User: The target is V-type ATP synthase subunit F from candidate-phyla bacteria: MRIGILGDNKSVLAFGALGVETFGVSGQNELLEAIQKIKAMDFVILLITEDIAQNYEQTIRDLFQETLPACLVIPGVNKDSSKAKEGLKKILERALGSENFIN

The starting binder is a nanobody: EVQLVESGGGLVKPGGSLRLSCAASGFTVDWWYMAWFRQAPGKEREFVSKINTIGITYYADSVKGRFTISRDNAKNSLYLQMNSLRAEDTAVYYCARIDRSGDSDTYIWGQGTLVTVSS

In silico complex, binder last:
Amino acid sequence: MRIGILGDNKSVLAFGALGVETFGVSGQNELLEAIQKIKAMDFVILLITEDIAQNYEQTIRDLFQETLPACLVIPGVNKDSSKAKEGLKKILERALGSENFIN
Amino acid sequence: EVQLVESGGGLVKPGGSLRLSCAASGFTVDWWYMAWFRQAPGKEREFVSKINTIGITYYADSVKGRFTISRDNAKNSLYLQMNSLRAEDTAVYYCARIDRSGDSDTYIWGQGTLVTVSS
């Protein structure tokens, strides 16, 4: 089972240490390149950081259409809230543990 | 086309309850921060509650413990459960799609639904 993260460069770097495949973007050209790579791979779950998801929701939906993997929009690691950081840890636990393919 | 449509407002006695609904179209509610605001006659629109993309909720002090924000991602909808209503809760309630920038020019607003709390 493959899990990817699409997001700002800081956030994807932090998630790379967990063995999640990372796609860091800082602008539209990098996003288009990342989406093409993701479409050529068989990801089951795609994590997307809030800034990328919100800035590019329509572009992402248009480029993936029916091929969009199951998506989860998460806060980036540069957020200050301890409540948000705890929530992020719980969401990662659910995403990694909710797929039969891991077991 | 991005749209938000509120419903569920009405007249209720003090101490009563109402549940407001907001149906979203043209975007995915759990990709955005969603919020409720309200505006009483003659006053500025004020924050009531918001929910972030992973389900963390925030409340204005005046409504904590009485109001509960939630969403149903399958119905692409946002809700506000309002309990223990008071006369000062009388207002037009607005559903909003917001972001982290804090720039209200980027918010998308519904049309509003009137809640009147009166004996």
């Amino acid at each position: 089972m493959r899990i990817g993260i699409l997001g700002d460069n800081k956030s994807v770097l932090a998630f790379g240490a967990l063995g999640v495949e990372t796609f860091g973007v800082s602008g539209q050209n990098e996003l288009l390149e990342a989406i093409q790579k993701i479409k050529a791979m068989d990801f089951v779950i795609l994590l997307i950081t809030e800034d990328i998801a919100q800035n590019y929701e329509q572009t992402i939906r248009d480029l993936f259409q029916e091929t969009l993997p199951a998506c989860l929009v998460i806060p980036g690691v540069n957020k200050d809230s301890s409540k948000a950081k705890e929530g992020l840890k719980k969401i990662l636990e659910r995403a990694l543990g909710s797929e039969n393919f891991i077991n | 086309e991005v749209q938000l449509v509120e419903s569920g407002g009405g007249l209720v006695k003090p101490g009563g309850s109402l549940r407001l609904s907001c149906a979203a179209s043209g975007f995915t509610v759990d990709w955005w921060y969603m919020a409720w605001f309200r505006q009483a006659p003659g006053k500025e629109r004020e924050f009531v509650s918001k929910i972030n993309t992973i389900g963390i909720t925030y409340y204005a002090d005046s409504v904590k413990g009485r109001f509960t924000i939630s969403r149903d991602n399958a119905k692409n909808s946002l809700y506000l459960q309002m309990n223990s209503l008071r006369a000062e809760d009388t207002a037009v309630y607005y559903c909003a799609r917001i972001d982290r920038s804090g720039d209200s020019d980027t918010y998308i607003w519904g049309q509003g639904t009137l809640v009147t709390v009166s004996s």

Where do they meet?

Expert: The site combines helix, strand and loop residues of the target. With each chain numbered sequentially, the binder's CDR1 loop sets Trp31 against the target's Ile48, Ala53, Glu57, Ile60, Cys71 and Val73, while binder Thr28 and Trp32 hydrogen-bond to that same Glu57. In CDR2, Ile54 rests on the target's Ile74, Pro75, Gly87 and Ile91. In CDR3, Arg100 lies near the target's Lys79. All structures and binding effects here are computed predictions, not laboratory measurements.

User: Take the starting binder as the reference. If a Thr28 to His variant were built, would it beat the reference at binding the target?

Expert: Probably not; it is predicted to fall short. Thr28 hydrogen-bonds to the target's Glu57 through both backbone and side chain. A histidine ring may be unable to stand in for the small hydroxyl, but the variant cannot be placed reliably on the target, so that is an inference. Thr28 stays.

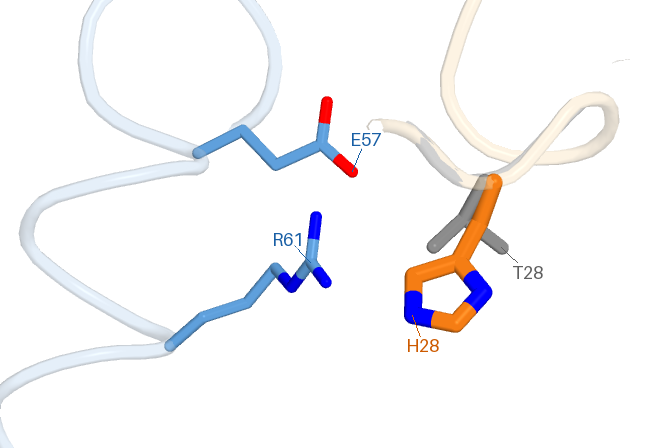
Thr28 to His, overlaid on the reference pose, with the old side chain gray, the new one orange and target Glu57 and Arg61 blue. Here and below, any dashes link polar atoms that lie close in one sampled model; only those that persist from model to model count as bonds in the text.

User: Would Gly26 to Tyr together with Trp32 to Tyr be expected to bind less well than the reference?

Expert: Yes, weaker binding is predicted. In CDR1, Gly26 makes no lasting contact, whereas Trp32 leans on the target's Gln54 and hydrogen-bonds to its Glu57. The variant's binding geometry is uncertain, and this pair cannot show which mutation does the harm. Neither is kept.

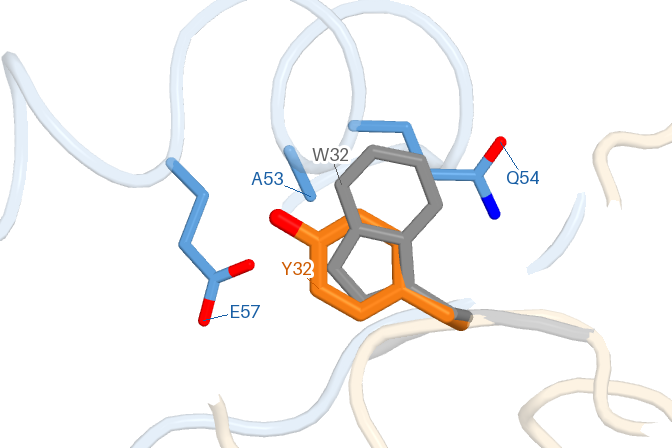
Trp32 to Tyr, overlaid on the reference pose beside target Ala53, Gln54 and Glu57.

User: Does Trp31 to Phe with Ile56 to Ser impair binding?

Expert: Yes, predicted binding is impaired. Trp31 covers a largely hydrophobic patch, and Ile56 in CDR2 lies against the target's Lys83. Both replacements are smaller and may bury less surface, though there is no dependable model of their contacts. The reference stands.

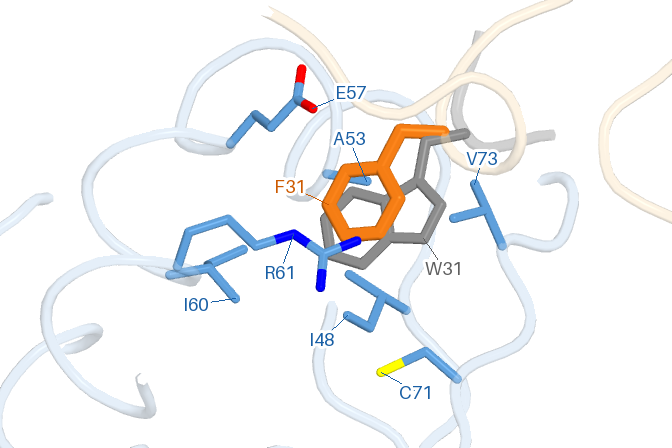
Trp31 to Phe among target residues including Ile48, Ile60, Cys71 and Val73.

User: Assess whether Trp31 to Phe with Ile54 to Val damages binding.

Expert: It does; modelled binding suffers, and both are dropped. The side chains remain hydrophobic but shrink, which could loosen the fit of CDR1 and CDR2 at once. How this variant would sit is unresolved.

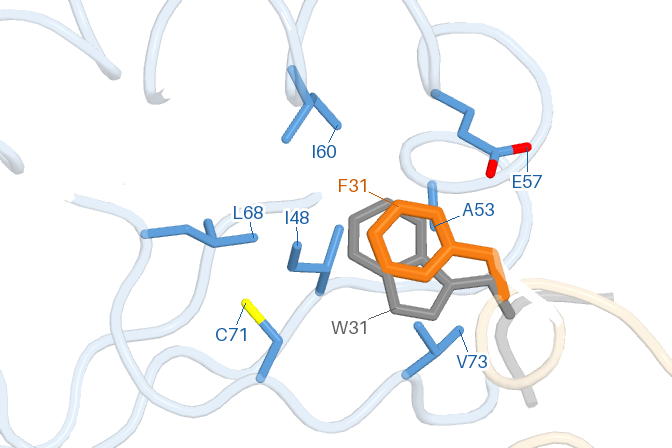
Trp31 to Phe, with target Ile48, Ala53, Leu68 and Val73 among the residues drawn.

User: Compare a variant carrying Phe27 to Tyr and Thr28 to Lys with the reference. Which binds more tightly?

Expert: The reference is predicted to, so it stays. Phe27 only grazes the target's Glu57, while Thr28 hydrogen-bonds to it. Lysine might seem a natural partner for glutamate, but no trustworthy arrangement emerges to support such a pairing.

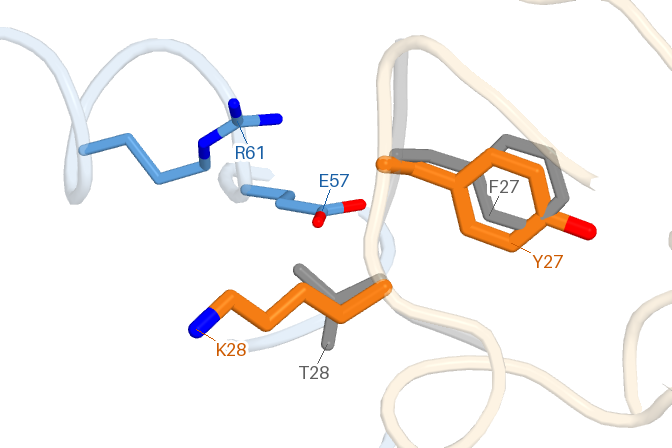
Phe27 to Tyr and Thr28 to Lys, overlaid on the reference pose near target Glu57 and Arg61.

User: Assuming an Ile56 to Asp variant were built, would it outdo the reference?

Expert: Most likely, yes, according to the prediction. Ile56 rests against the target's Lys83, whereas Asp56 forms a salt bridge with its Arg94. A negative charge plausibly suits these basic neighbours better than a hydrocarbon does. The binder's Arg100 also gains a salt bridge to target Asp51. This variant becomes the reference.

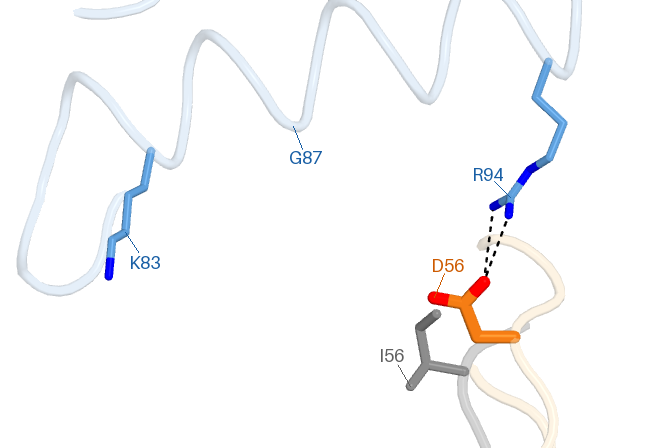
Ile56 to Asp with target Lys83, Gly87 and Arg94.

User: Would one expect Trp31 to Phe plus Ile54 to Phe to bind less well than this reference?

Expert: Yes, it is predicted to bind less well. In the reference, Trp31 covers its patch and also reaches target Arg61. Ile54 touches the target's Ile74 and Ile91, with a backbone hydrogen bond to its Arg94. One side chain shrinks and the other grows, but neither can be located with confidence, so the cause remains open. Both mutations are discarded.

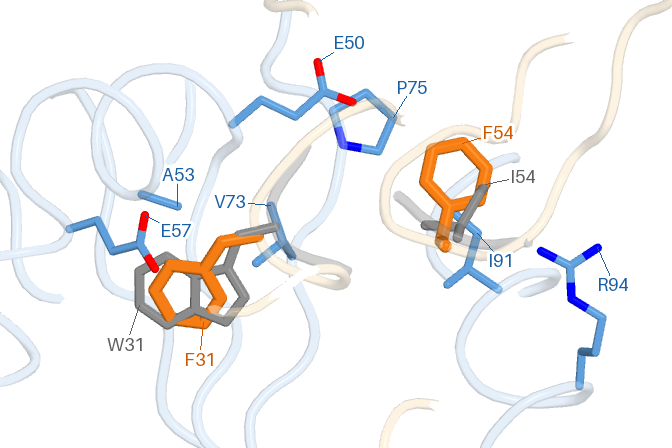
Trp31 to Phe and Ile54 to Phe, with target residues including Ala53, Val73, Pro75 and Ile91.

User: Does Ile54 to Leu with Asp56 back to Ile impair binding?

Expert: Yes, computed binding is impaired. Leu54 touches the target's Leu72 and Ile74, but loses its Ile91 and the backbone bond to its Arg94. Ile56 gives up the salt bridge and finds no stable partner, and binder Arg100 sits near the like-charged target Lys79. Losing both links to Arg94 is a plausible cause. The reference keeps Ile54 and Asp56.

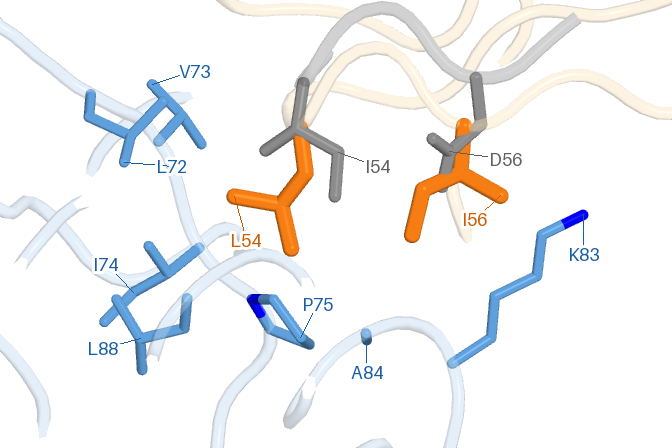
Ile54 to Leu and Asp56 to Ile, with target residues including Leu72, Ile74 and Lys83.

User: Assess whether Phe27 to Tyr alone damages binding.

Expert: It does; predicted binding suffers greatly. Phe27 hardly brushes the target's Glu57, and the variant has no reliable placement, so the contacts don't explain the loss. The added hydroxyl might disturb the packing that shapes CDR1. Phe27 stays.

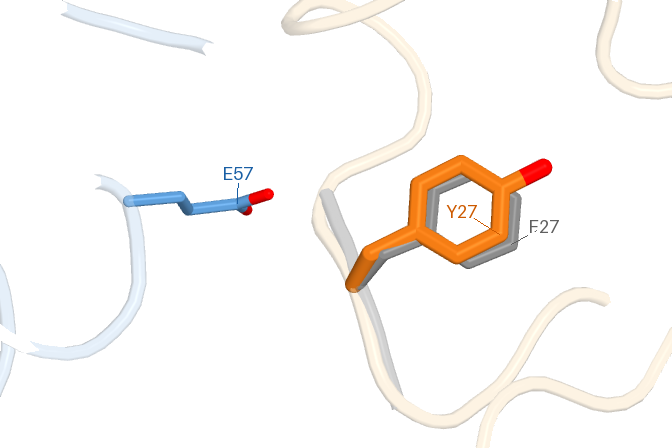
Phe27 to Tyr, overlaid on the reference pose beside target Glu57.

User: Which binds more tightly, the reference or a variant with only Trp32 to Tyr?

Expert: The reference, by a wide predicted margin. Tryptophan offers a broad face to the target's Gln54 and a hydrogen bond to its Glu57. Tyrosine is also aromatic and can donate a hydrogen bond, but its different shape may prevent it from doing both jobs here. Its own contacts cannot be determined, and Trp32 is retained.

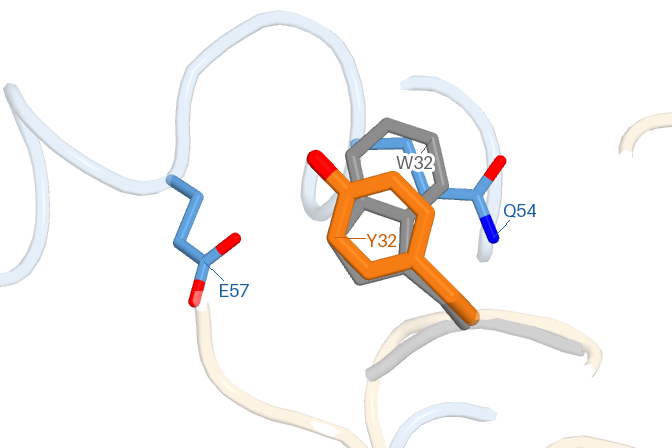
Trp32 to Tyr, overlaid on the reference pose with target Gln54 and Glu57.

User: If a Thr28 to Trp variant were built, would it beat the reference?

Expert: Most likely, yes; it is predicted to bind better. In the reference, Thr28's side chain hydrogen-bonds to the target's Glu57 and Arg61. Trp28 gives up those bonds, keeps the backbone bond to Glu57, and lies across target Arg61 and Leu68. The broader packing seems to outweigh the losses, which also include binder Trp31's contact with Arg61 and binder Arg100's salt bridge. Given the histidine result, a ring alone is apparently not enough. Trp28 joins the reference.

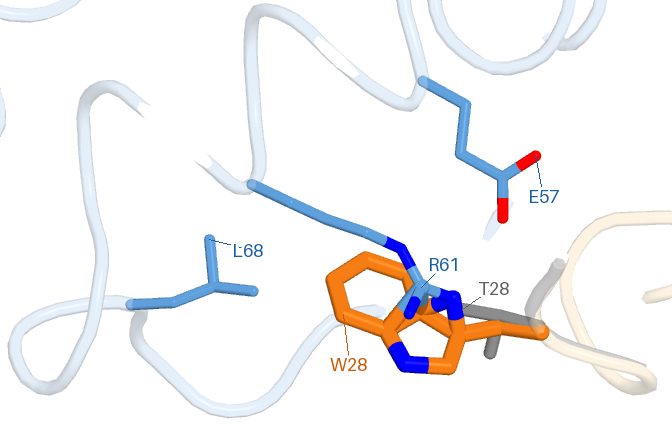
Thr28 to Trp with target Glu57, Arg61 and Leu68.

User: Would Trp28 to Arg with Trp31 to Phe be expected to bind less well than the reference?

Expert: Yes, weaker binding is predicted. Arg28 keeps the backbone bond and still touches the target's Arg61, but loses its Leu68. Phe31 holds much of the patch yet no longer reaches target Ile48 or Ile60. Both shed hydrophobic contact, so either could contribute. Both tryptophans stay.

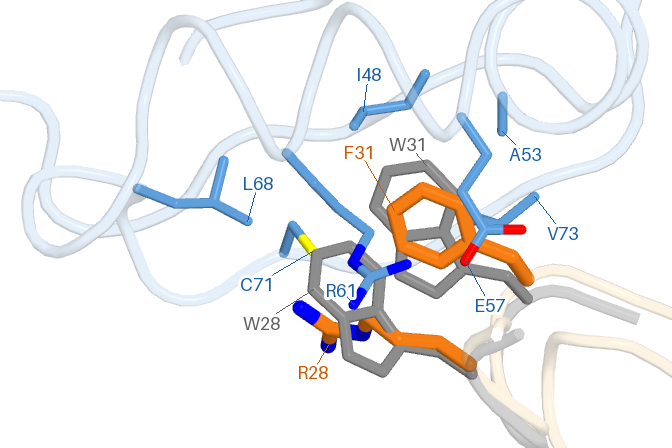
Trp28 to Arg and Trp31 to Phe, with target residues including Ile48, Arg61, Leu68 and Val73.

User: Does Trp31 to Val impair binding?

Expert: Yes, predicted binding is severely impaired. Val31 keeps the backbone bond to the target's Gln54 and touches its Ala53, Gln54 and Glu57, but loses its Ile48, Ile60, Cys71 and Val73. Valine appears too short to span the patch. Elsewhere, binder Trp28 loses target Leu68, and binder Ile54 loses its bond to target Arg94. A new salt bridge from binder Asp30 to target Arg61 does not compensate, and the reference stands.

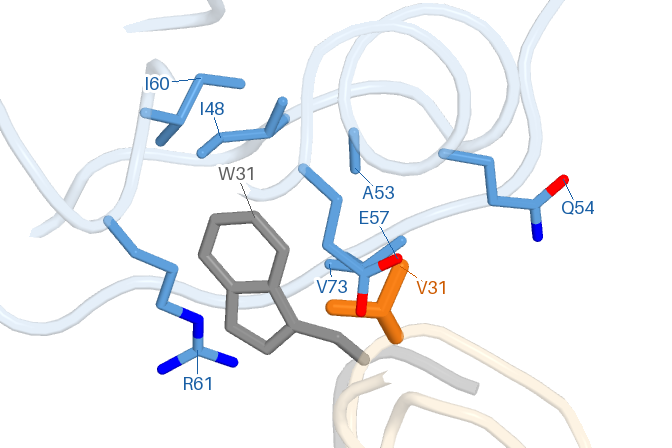
Trp31 to Val, with target residues including Ile48, Gln54, Ile60 and Val73.

User: Assess whether Asp99 to Arg damages binding.

Expert: It doesn't; modelled binding improves. Asp99 in CDR3 has no consistent partner, whereas Arg99 hydrogen-bonds to the target's Asn55. The longer side chain probably bridges a gap that aspartate cannot. Arg99 is carried forward.

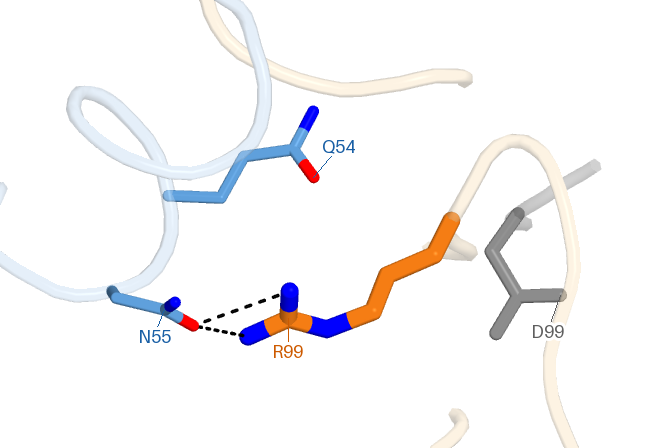
Asp99 to Arg with target Gln54 and Asn55.

User: Compare the reference with Trp28 to Arg plus Arg99 to Asn. Which binds more tightly?

Expert: The reference does, by far, in the prediction. Arg28 retains the backbone bond but loses tryptophan's packing against the target's Glu57, Arg61 and Leu68, and its charge may be unwelcome near Arg61. Asn99 loses the bond to target Asn55. The two effects cannot be separated, and neither mutation is kept.

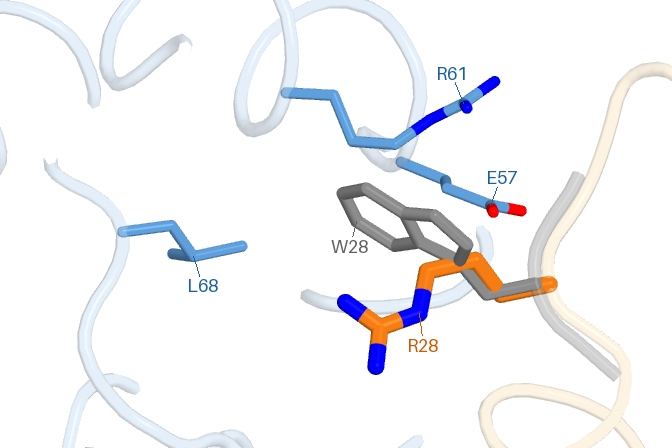
Trp28 to Arg with target Glu57, Arg61 and Leu68.

User: Assuming a variant with Tyr33 to Arg and Ile54 to Tyr were built, would it beat the reference?

Expert: Most likely, yes; better binding is predicted. In the reference, Tyr33 of CDR1 only skims the target's Glu50 and Gln54, whereas Arg33 forms a salt bridge with Glu50. Tyr54 preserves isoleucine's current contacts with target Leu72 and Ile91 and the backbone bond to target Arg94, and adds target Pro75. Charge pairing, wider packing or both may account for the gain. Both mutations are kept.

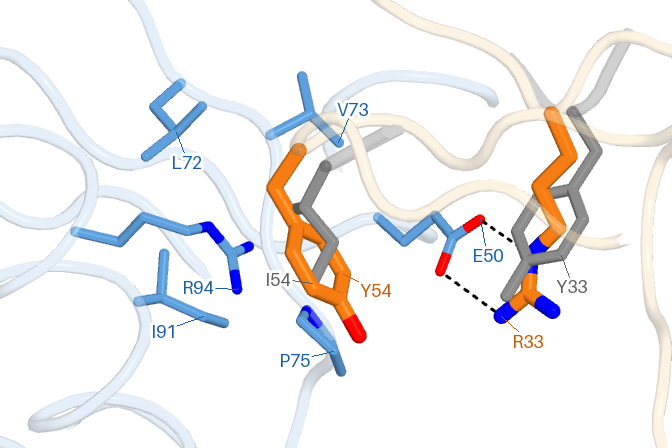
Tyr33 to Arg and Ile54 to Tyr, with target residues including Glu50, Leu72, Pro75 and Ile91.

User: Which design is best overall?

Expert: The one combining Thr28 to Trp, Tyr33 to Arg, Ile54 to Tyr, Ile56 to Asp and Asp99 to Arg. It is predicted to bind far better than the start, with a confidently modelled interface.

Its sequence is: EVQLVESGGGLVKPGGSLRLSCAASGFWVDWWRMAWFRQAPGKEREFVSKINTYGDTYYADSVKGRFTISRDNAKNSLYLQMNSLRAEDTAVYYCARIRRSGDSDTYIWGQGTLVTVSS

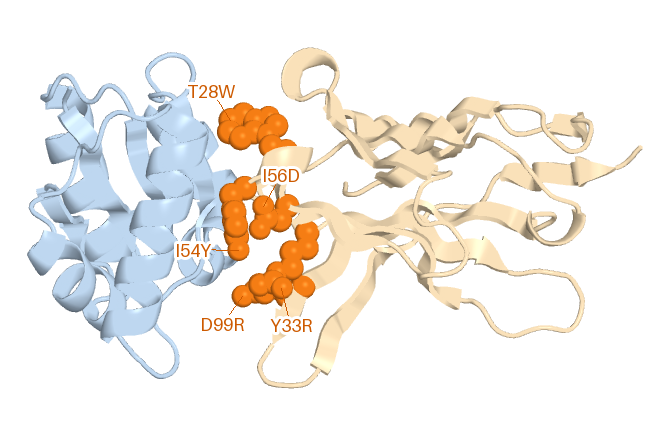
The whole final complex, with the target pale blue, the binder pale orange and side chains that differ from the start as orange spheres.

User: What does this target want from a binder?

Expert: The predictions favor large aromatic side chains in CDR1. Trp31 spans the target's hydrophobic patch around Ile48, Ile60, Cys71 and Val73. Trp32 engages the target's Gln54 and Glu57, and Trp28 covers its Arg61 and Leu68. In CDR2, Thr53 hydrogen-bonds to the backbone of target Val73, while position 54 supplies a bulky side chain against target Leu72 and Ile91.

Around that core, they favor complementary polar groups: Asp56 for the target's Arg94, Arg99 for its Asn55, and Arg33 for its Glu50, although Arg33 and Tyr54 are supported only as a pair. They argue against shrinking the binder's Trp31, putting tyrosine at 27 or 32, or putting histidine at 28. Lysine and arginine at 28 also look unpromising, though each appears only alongside another mutation.